The starting design was a 74-residue minibinder that laid its second and third helices against a HIT domain-containing protein from Gammaproteobacteria, at a site made largely of loops.

Target sequence: MEGNMPCQFCELANGRGSAHVIYQTKNICCFLDIDPINNGHTLIVPKKHALDTEELNQQIRLEVMDAVALLSKTIKACYRPDGISVMQNGGYFNDVSHYHMHVFPRYKNDGFSWIDRTSLVKNKNLAEEADALRKLINLNIAS

Starting binder sequence: MSKVERLMREFRRLKEELIEVKELLKALGGDDNEELQEEPRFIYHAIKRVARAIKDNGYNPVPEFQEALAVMYQ

Co-folded model of the target and the binder:
């Protein structure tokens, strides 16, 4: 039984709603974003509720990436864009609180950009940062 | 009235406006017209800004945002 709260992406991904679905499998649903960056902007949404990538089981992660490849090929054929962007947000930046991957066509001067207004990060020694991360990665692998 | 209470009131106002506009567009047969869909998107963007402000004030806006999302996908 999925969640105790109404999650609209759970509903949409499982066929309970009015999304424009273009592709799905047993585990994922791909439907058009109703507030697209550019026409053809598609969301890949797992049918099982999950917040972030590490909560997805291996099969779902594989299906998500296969869908990215399929959608990229399809969007290129249909829209002939200058490129494809693939992105996801997590935590504070995921307003929906349900994992979803964005795949959308890009055009020169389409107005989409990263705004980096605090490009100066606190200086850290890269060797020290790498060492710290390696230790934590090794702990996570061993668990 | 607290800042969060004012933000929640503004959220409810915007949601009601979104519902009204979506119903009007449906009645006019405009669901397929991209230009007619601009008004709901402007309201939805305002809702996102209010939800972000609610979050910045330490409240979880996810339940309220789910309501707006439901309207957008109708």
């Amino acid at each position: 039984m999925e969640g105790n709260m109404p999650c609209q992406f759970c509903e949409l991904a499982n066929g309970r709603g009015s999304a424009h679905v273009i592709y799905q499998t047993k585990n994922i649903c791909c439907f058009l974003d109703i507030d697209p960056i550019n026409n053809g902007h598609t969301l890949i949404v797992p049918k099982k509720h999950a917040l972030d990538t590490e909560e997805l089981n291996q099969q779902i992660r594989l299906e998500v990436m296969d869908a990215v490849a399929l959608l990229s090929k399809t969007i290129k054929a249909c829209y002939r864009p200058d490129g494809i962007s693939v992105m996801q947000n997590g935590g504070y930046f995921n307003d929906v609180s349900h994992y979803h991957m964005h795949v959308f066509p890009r055009y020169k001067n389409d107005g989409f950009s990263w705004i980096d207004r605090t490009s100066l990060v606190k200086n850290k020694n890269l060797a020290e940062e790498a060492d710290a991360l390696r230790k934590l990665i090794n702990l996570n692998i061993a668990s | 009235m607290s800042k969060v209470e004012r933000l929640m009131r503004e959220f409810r106002r915007l949601k009601e406006e979104l519902i009204e506009v979506k119903e009007l567009l449906k009645a006019l047969g405009g669901d397929d017209n991209e230009e007619l869909q601009e008004e709901p998107r402007f309201i939805y963007h305002a809702i996102k800004r209010v939800a972000r402000a609610i979050k910045d004030n330490g409240y979880n806006p996810v339940p309220e945002f789910q309501e707006a999302l439901a309207v957008m996908y109708q």

On the binder's second helix, Arg41, Tyr44, His45 and Lys48 gathered around the target's Asp35, while Lys55 and Asp56 reached its Tyr92. The third helix ran past the target's Gln8 and Val96 and ended with Met72 and Tyr73 against a nonpolar patch around the target's Ile34. Nothing here was measured: the structures came from a prediction model, and every outcome rests on the score it gave the interface.

## Candidate 1: V62Y

The binder's Val62, on the third helix, only grazed the target's Asp95 and Ser97. With V62Y, predicted affinity was higher, and this candidate became the running best. Tyr62 packed against Ser97, and the binder's Gln66 gained packing on the target's Gln8. The larger side chain probably spanned a gap that valine left open.

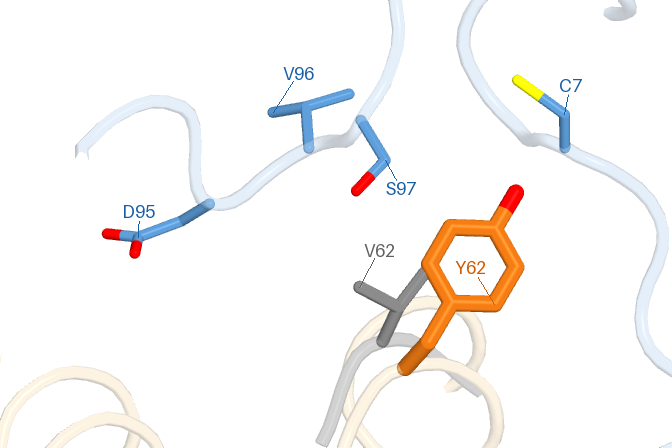
V62Y near the target's Cys7, Asp95, Val96 and Ser97, with the old side chain gray, the new one orange and target residues blue. Dashes in these pictures mark polar contacts in a single prediction; some don't hold up in repeat predictions, and the text doesn't count them.

## Candidate 2: I54L

The I54L swap changed a second-helix residue that had no consistent contact with the target. The modelled interaction got stronger, and the swap was carried forward. Leu54 made no lasting contact either, so the interface does not explain the gain. Leucine generally suits helices better than isoleucine and may have steadied the binder.

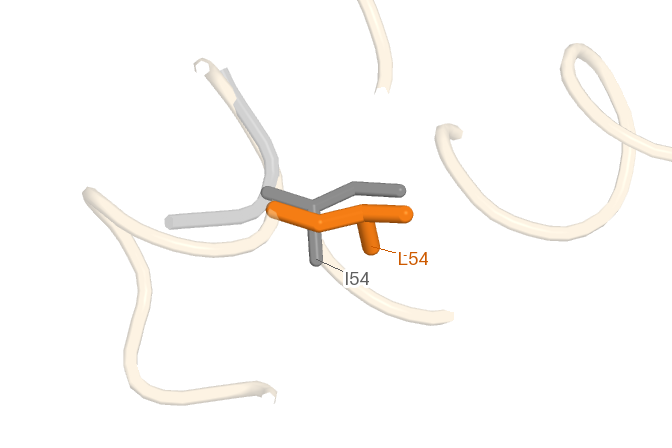
I54L, with no target residue near enough to draw.

## Candidate 3: E67K

Glu67, on the binder's third helix, rested against the target's Met5. E67K was inferior to the running best by the score and was dropped. Lys67 still packed on Met5, leaving the loss unexplained by contacts, though the reversed charge may have mattered.

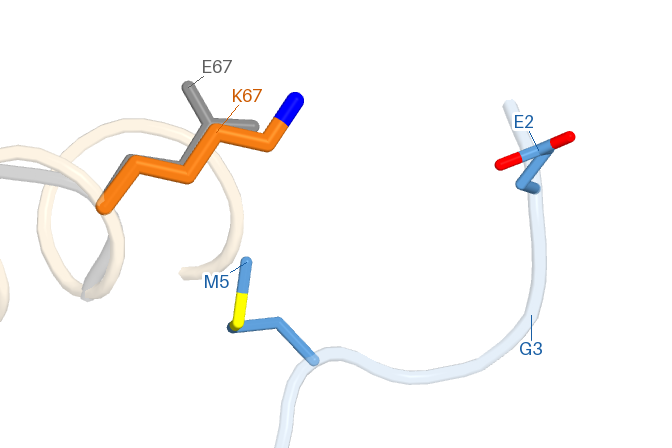
E67K beside the target's Glu2, Gly3 and Met5.

## Candidate 4: R52G

R52G removed a second-helix side chain that packed on the target's Tyr92 and formed a salt bridge with its Asp95. Predicted binding was weaker, so Arg52 stayed. Gly52 hardly reached Tyr92 and had no charge to offer Asp95. Those losses were the likely cause, perhaps along with glycine's tendency to loosen helices.

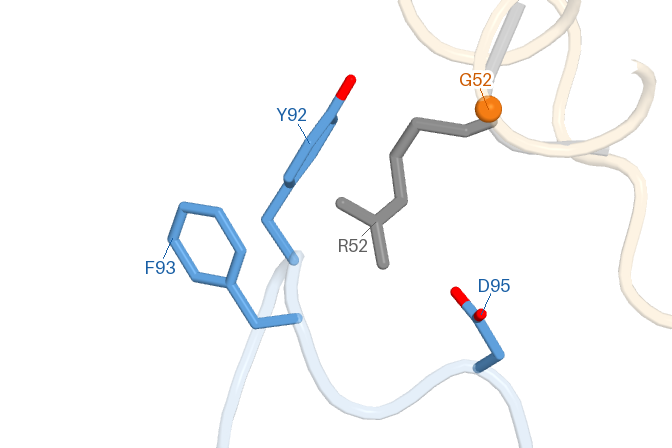
R52G with the target's Tyr92, Phe93 and Asp95.

## Candidate 5: F65Y

The binder's Phe65, on the third helix, lay against the target's Asp95 and Val96. Adding a hydroxyl through F65Y made predicted affinity lower, and the swap was not kept. Tyr65 packed on the same residues, so the contacts showed no clear cause. A polar group may have been costly to shield from water here.

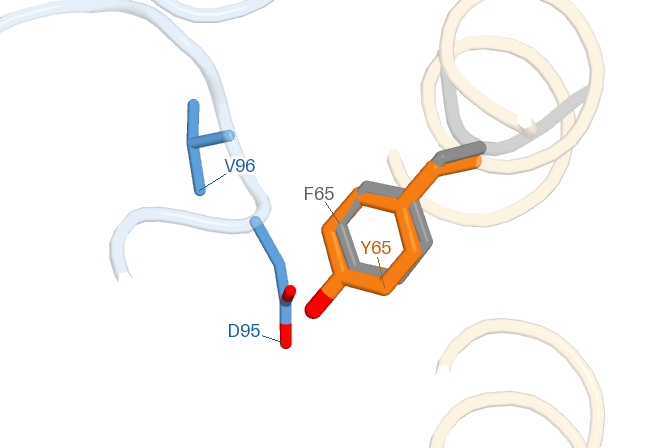
F65Y next to the target's Asp95 and Val96.

## Candidate 6: F65H

F65H put a smaller, more polar ring in place of the same phenylalanine over the target's Asp95 and Val96. The modelled interaction got weaker, and Phe65 remained. His65 packed on Asp95 and hydrogen-bonded to its backbone but lost Val96, while the binder's Arg41 stopped packing on the target's Asp35. As with tyrosine, added polarity seemed a poor fit, even when it brought a hydrogen bond.

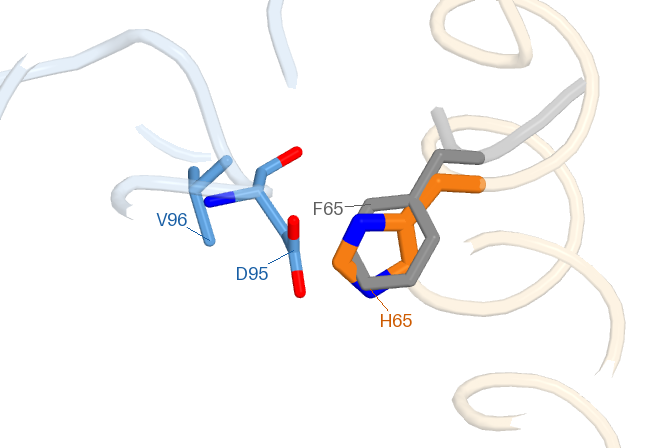
F65H next to the target's Asp95 and Val96.

## Candidate 7: P63N

Pro63, early in the binder's third helix, packed on the target's Gly3. P63N proved superior by the score and joined the running best. Asn63 hydrogen-bonded to the backbone of the target's Met5, as did the binder's Tyr62, which also packed on the target's Asn4. Elsewhere, the binder's Lys55 lost its salt bridge to the target's Asp95, and Phe65 came off the target's Val96. A better hold on the target's N-terminal loop, using hydrogen bonds that proline cannot donate, apparently outweighed those losses.

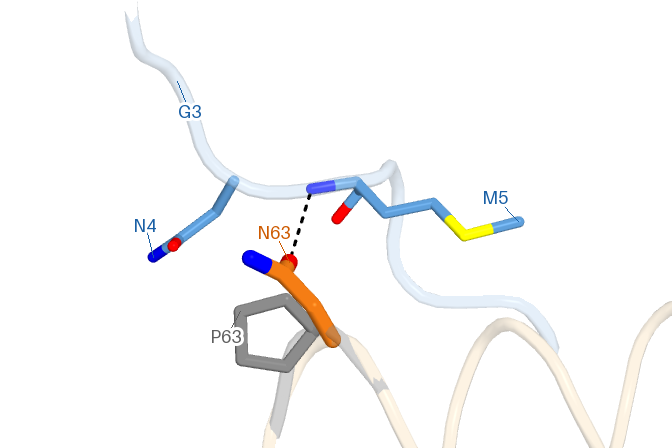
P63N alongside the target's Gly3, Asn4 and Met5.

## Candidate 8: K55I

The binder's Lys55, on the second helix, packed on the target's Tyr92 and hydrogen-bonded to its backbone. With K55I, predicted binding was much weaker, and the lysine was retained. Ile55 kept the packing but could not supply the hydrogen bond. The binder's Tyr62 also let go of the target's Asn4 and Met5, and Gln66 lost its packing on the target's Gln8. The lysine's polar tip may therefore have helped position the whole binder.

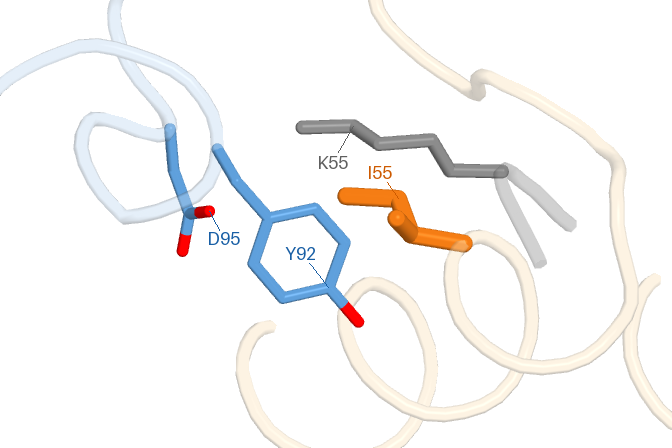
K55I with the target's Tyr92 and Asp95.

## Candidate 9: Y73L

Near the end of the third helix, the binder's Tyr73 nestled among the target's Phe9, Leu12, Ala19, Phe31 and Ile34. Predicted affinity was far lower after Y73L, which was set aside. Leu73 reached only Leu12 and Ile34, suggesting that it was too small to fill this hydrophobic patch. Other contacts shifted too: the binder's Arg52 and Phe65 gained packing, but Lys55 and Tyr62 lost their hydrogen bonds to the target's backbone.

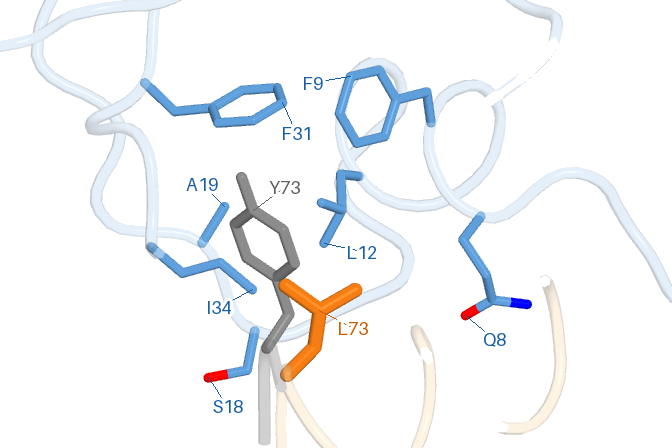
Y73L among the target's Gln8, Phe9, Leu12, Ser18, Ala19, Phe31 and Ile34.

## Candidate 10: H45R

His45, on the binder's second helix, packed on the target's Asp35 and hydrogen-bonded to it. H45R made the modelled interaction stronger and became part of the running best. Arg45 formed a salt bridge with Asp35, and its dependable positive charge probably suited the carboxylate better than a mostly neutral histidine did. The binder's Arg52, Lys55 and Phe65 also recovered contacts with the target's Tyr92, Asp95 and Val96, respectively.

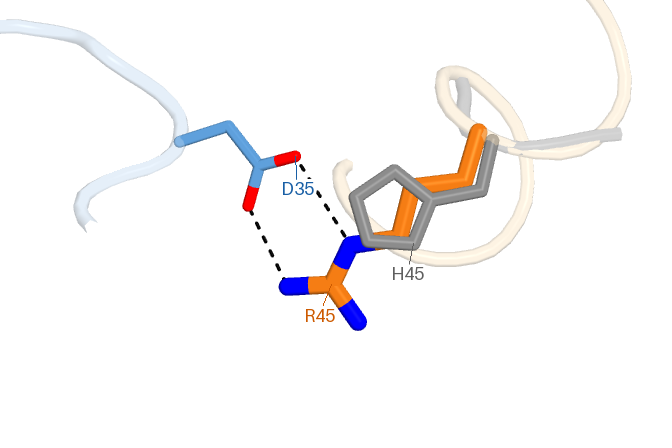
H45R facing the target's Asp35.

## Candidate 11: F65V

F65V placed a small nonpolar residue where the binder's Phe65 packed on the target's Asp95 and Val96. Predicted binding was about the same, and the running best kept phenylalanine. Val65 merely brushed both residues, and the binder's Tyr73 lost touch with the target's Phe9. Taken with the tyrosine and histidine results, this suggested that avoiding polarity mattered more here than having a ring.

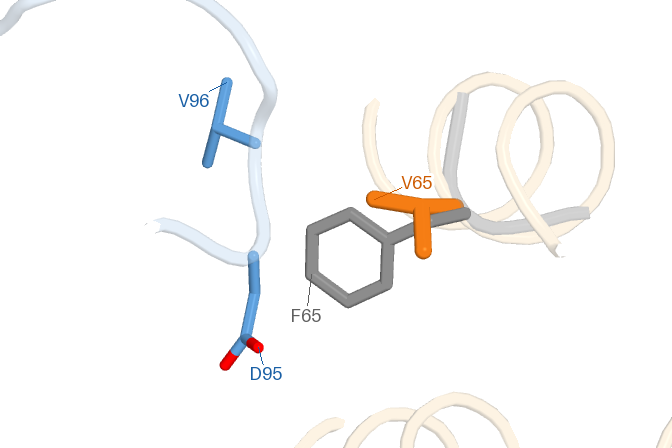
F65V next to the target's Asp95 and Val96.

## Candidate 12: E34V

The binder's Glu34, on the second helix, made only glancing contact with the target's Asn39. E34V was roughly level with the running best by the score and was not adopted. Val34 had no regular partner on the target, although the binder's Asp31 gained a hydrogen bond to the target's His20. This edge of the interface seemed to contribute little.

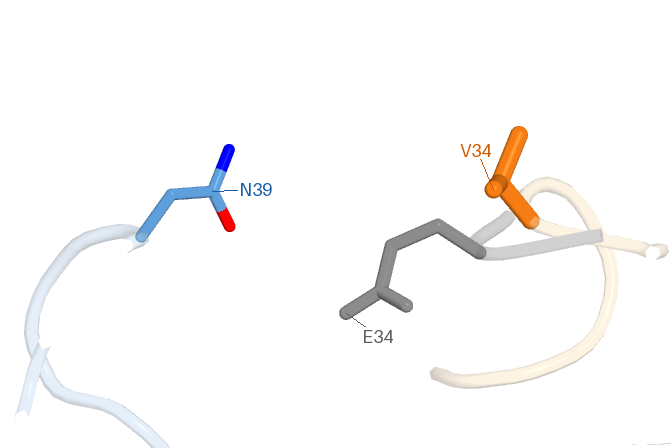
The binder's E34V swap near the target's Asn39.

## Candidate 13: R41E

R41E reversed the charge of a second-helix residue that hydrogen-bonded to the backbone of the target's Ile34 and packed on its Asp35 and Pro36. The modelled interaction got much weaker, so Arg41 stayed. Glu41 scarcely met any of these residues. It could not donate the hydrogen bond, and its negative charge was probably repelled by Asp35.

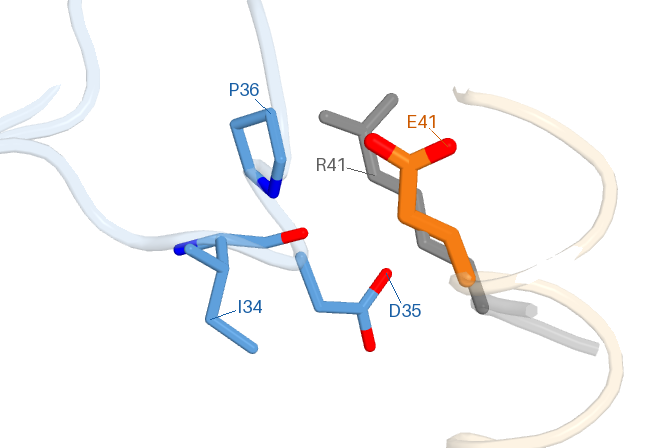
R41E with the target's Ile34, Asp35 and Pro36.

## Candidate 14: Y62T

In the running best, the binder's Tyr62 packed on the target's Ser97 and hydrogen-bonded to the backbone of its Cys7. Y62T left predicted affinity lower and was discarded. Thr62 made no sustained contact with the target. Like the original valine, it was probably too short to cross the gap.

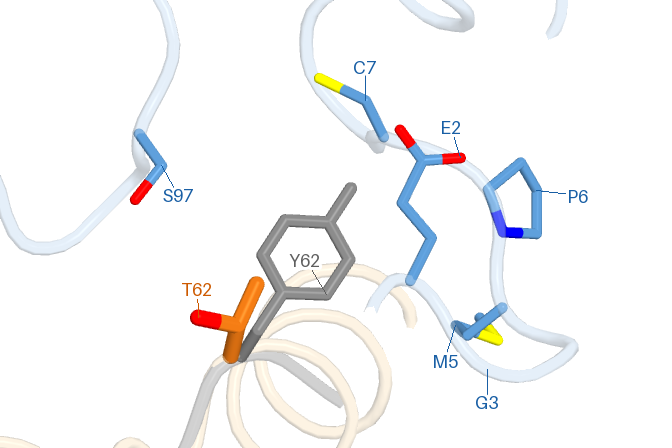
Y62T with the target's Glu2, Gly3, Met5, Pro6, Cys7 and Ser97.

## Candidate 15: R45K

The binder's Arg45 held a salt bridge with the target's Asp35. Exchanging one basic residue for another through R45K left predicted binding essentially unchanged, and arginine was kept. Lys45 formed the same bridge, which suggested that the earlier gain over histidine came from positive charge more than from arginine's shape.

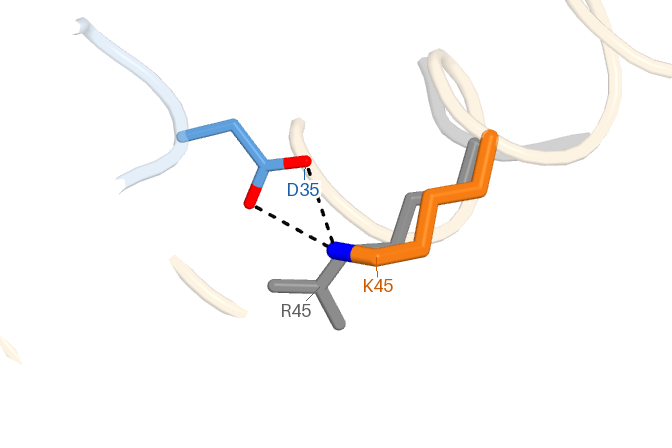
R45K facing the target's Asp35.

## Candidate 16: Y73L

Y73L was tried again, now with Arg45 in the binder and with Tyr73 still packed on the target's Phe9, Leu12, Ala19, Phe31 and Ile34. It was inferior by the score, though less sharply than before, and tyrosine remained. Leu73 again touched only Leu12 and Ile34. The binder's Lys48 gained packing on the target's Asp95, but Tyr44 lost the target's Asp35 and Lys55 lost its polar links to the target's Tyr92 and Asp95. Underfilling the patch was again the likely cause.

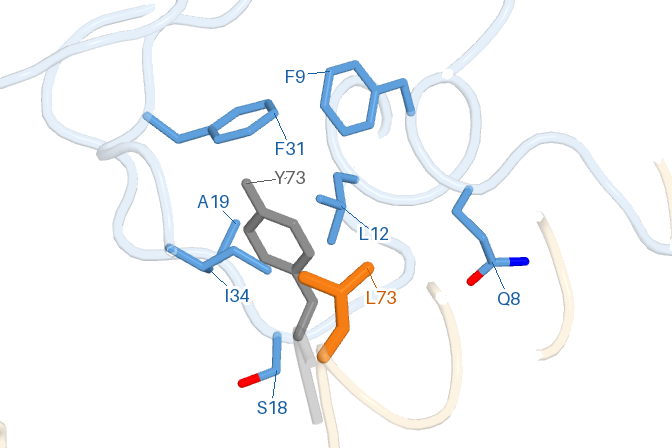
Y73L among the target's Gln8, Phe9, Leu12, Ser18, Ala19, Phe31 and Ile34.

## Candidate 17: D31E

D31E lengthened the side chain of a binder loop residue with no persistent target contact. Predicted affinity held about steady, and the swap was not carried forward. Glu31 also stayed clear of the target, as might be expected of a conservative change outside the interface.

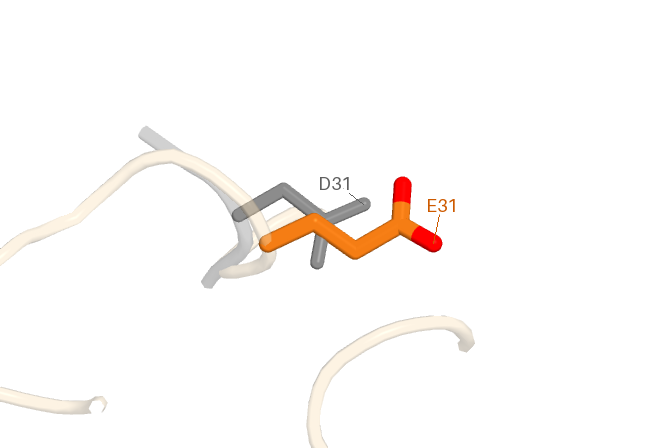
The binder's D31E swap, with no target residue near enough to draw.

## The final design and what the predictions favored

The best design overall was candidate 10, which combined V62Y, I54L, P63N and H45R. Its predicted binding was far stronger than that of the starting design, and its interface was modelled with confidence.

Final binder sequence: MSKVERLMREFRRLKEELIEVKELLKALGGDDNEELQEEPRFIYRAIKRVARALKDNGYNPYNEFQEALAVMYQ

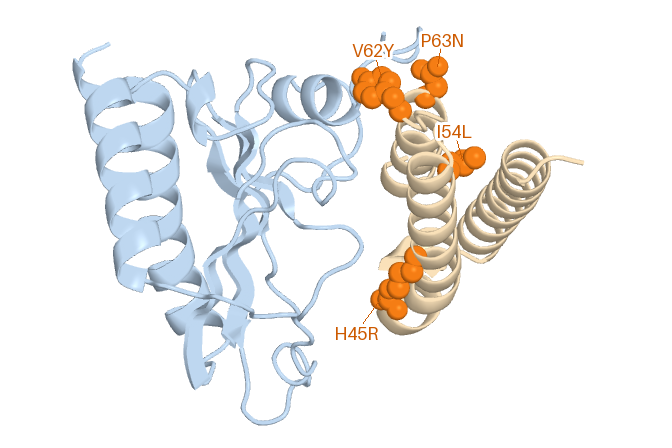
The whole final complex, with the target pale blue, the binder pale orange and the side chains that differ from the start as orange spheres.

The predictions favored positive charge facing the target's aspartates. Near the target's Asp35, that meant Arg41 and either arginine or lysine at binder position 45, alongside the untested Lys48. Near the target's Tyr92 and Asp95, it meant the long, basic side chains of Arg52 and Lys55.

On the binder's third helix, they favored a large aromatic residue at 73 to cover the target's hydrophobic patch, tyrosine at 62 for its reach, and asparagine at 63 to hydrogen-bond with the target's N-terminal backbone. Position 65 did best when nonpolar, whether large or small. Leucine was preferred at 54 for reasons the contacts did not show, and binder positions 31 and 34 were indifferent to the swaps tried.

The changes to avoid, by these predictions, were above all an acid at 41, a nonpolar residue at 55 and a smaller side chain at 73. Glycine at 52, a short residue at 62, a polar ring at 65 and lysine at 67 also counted against a design.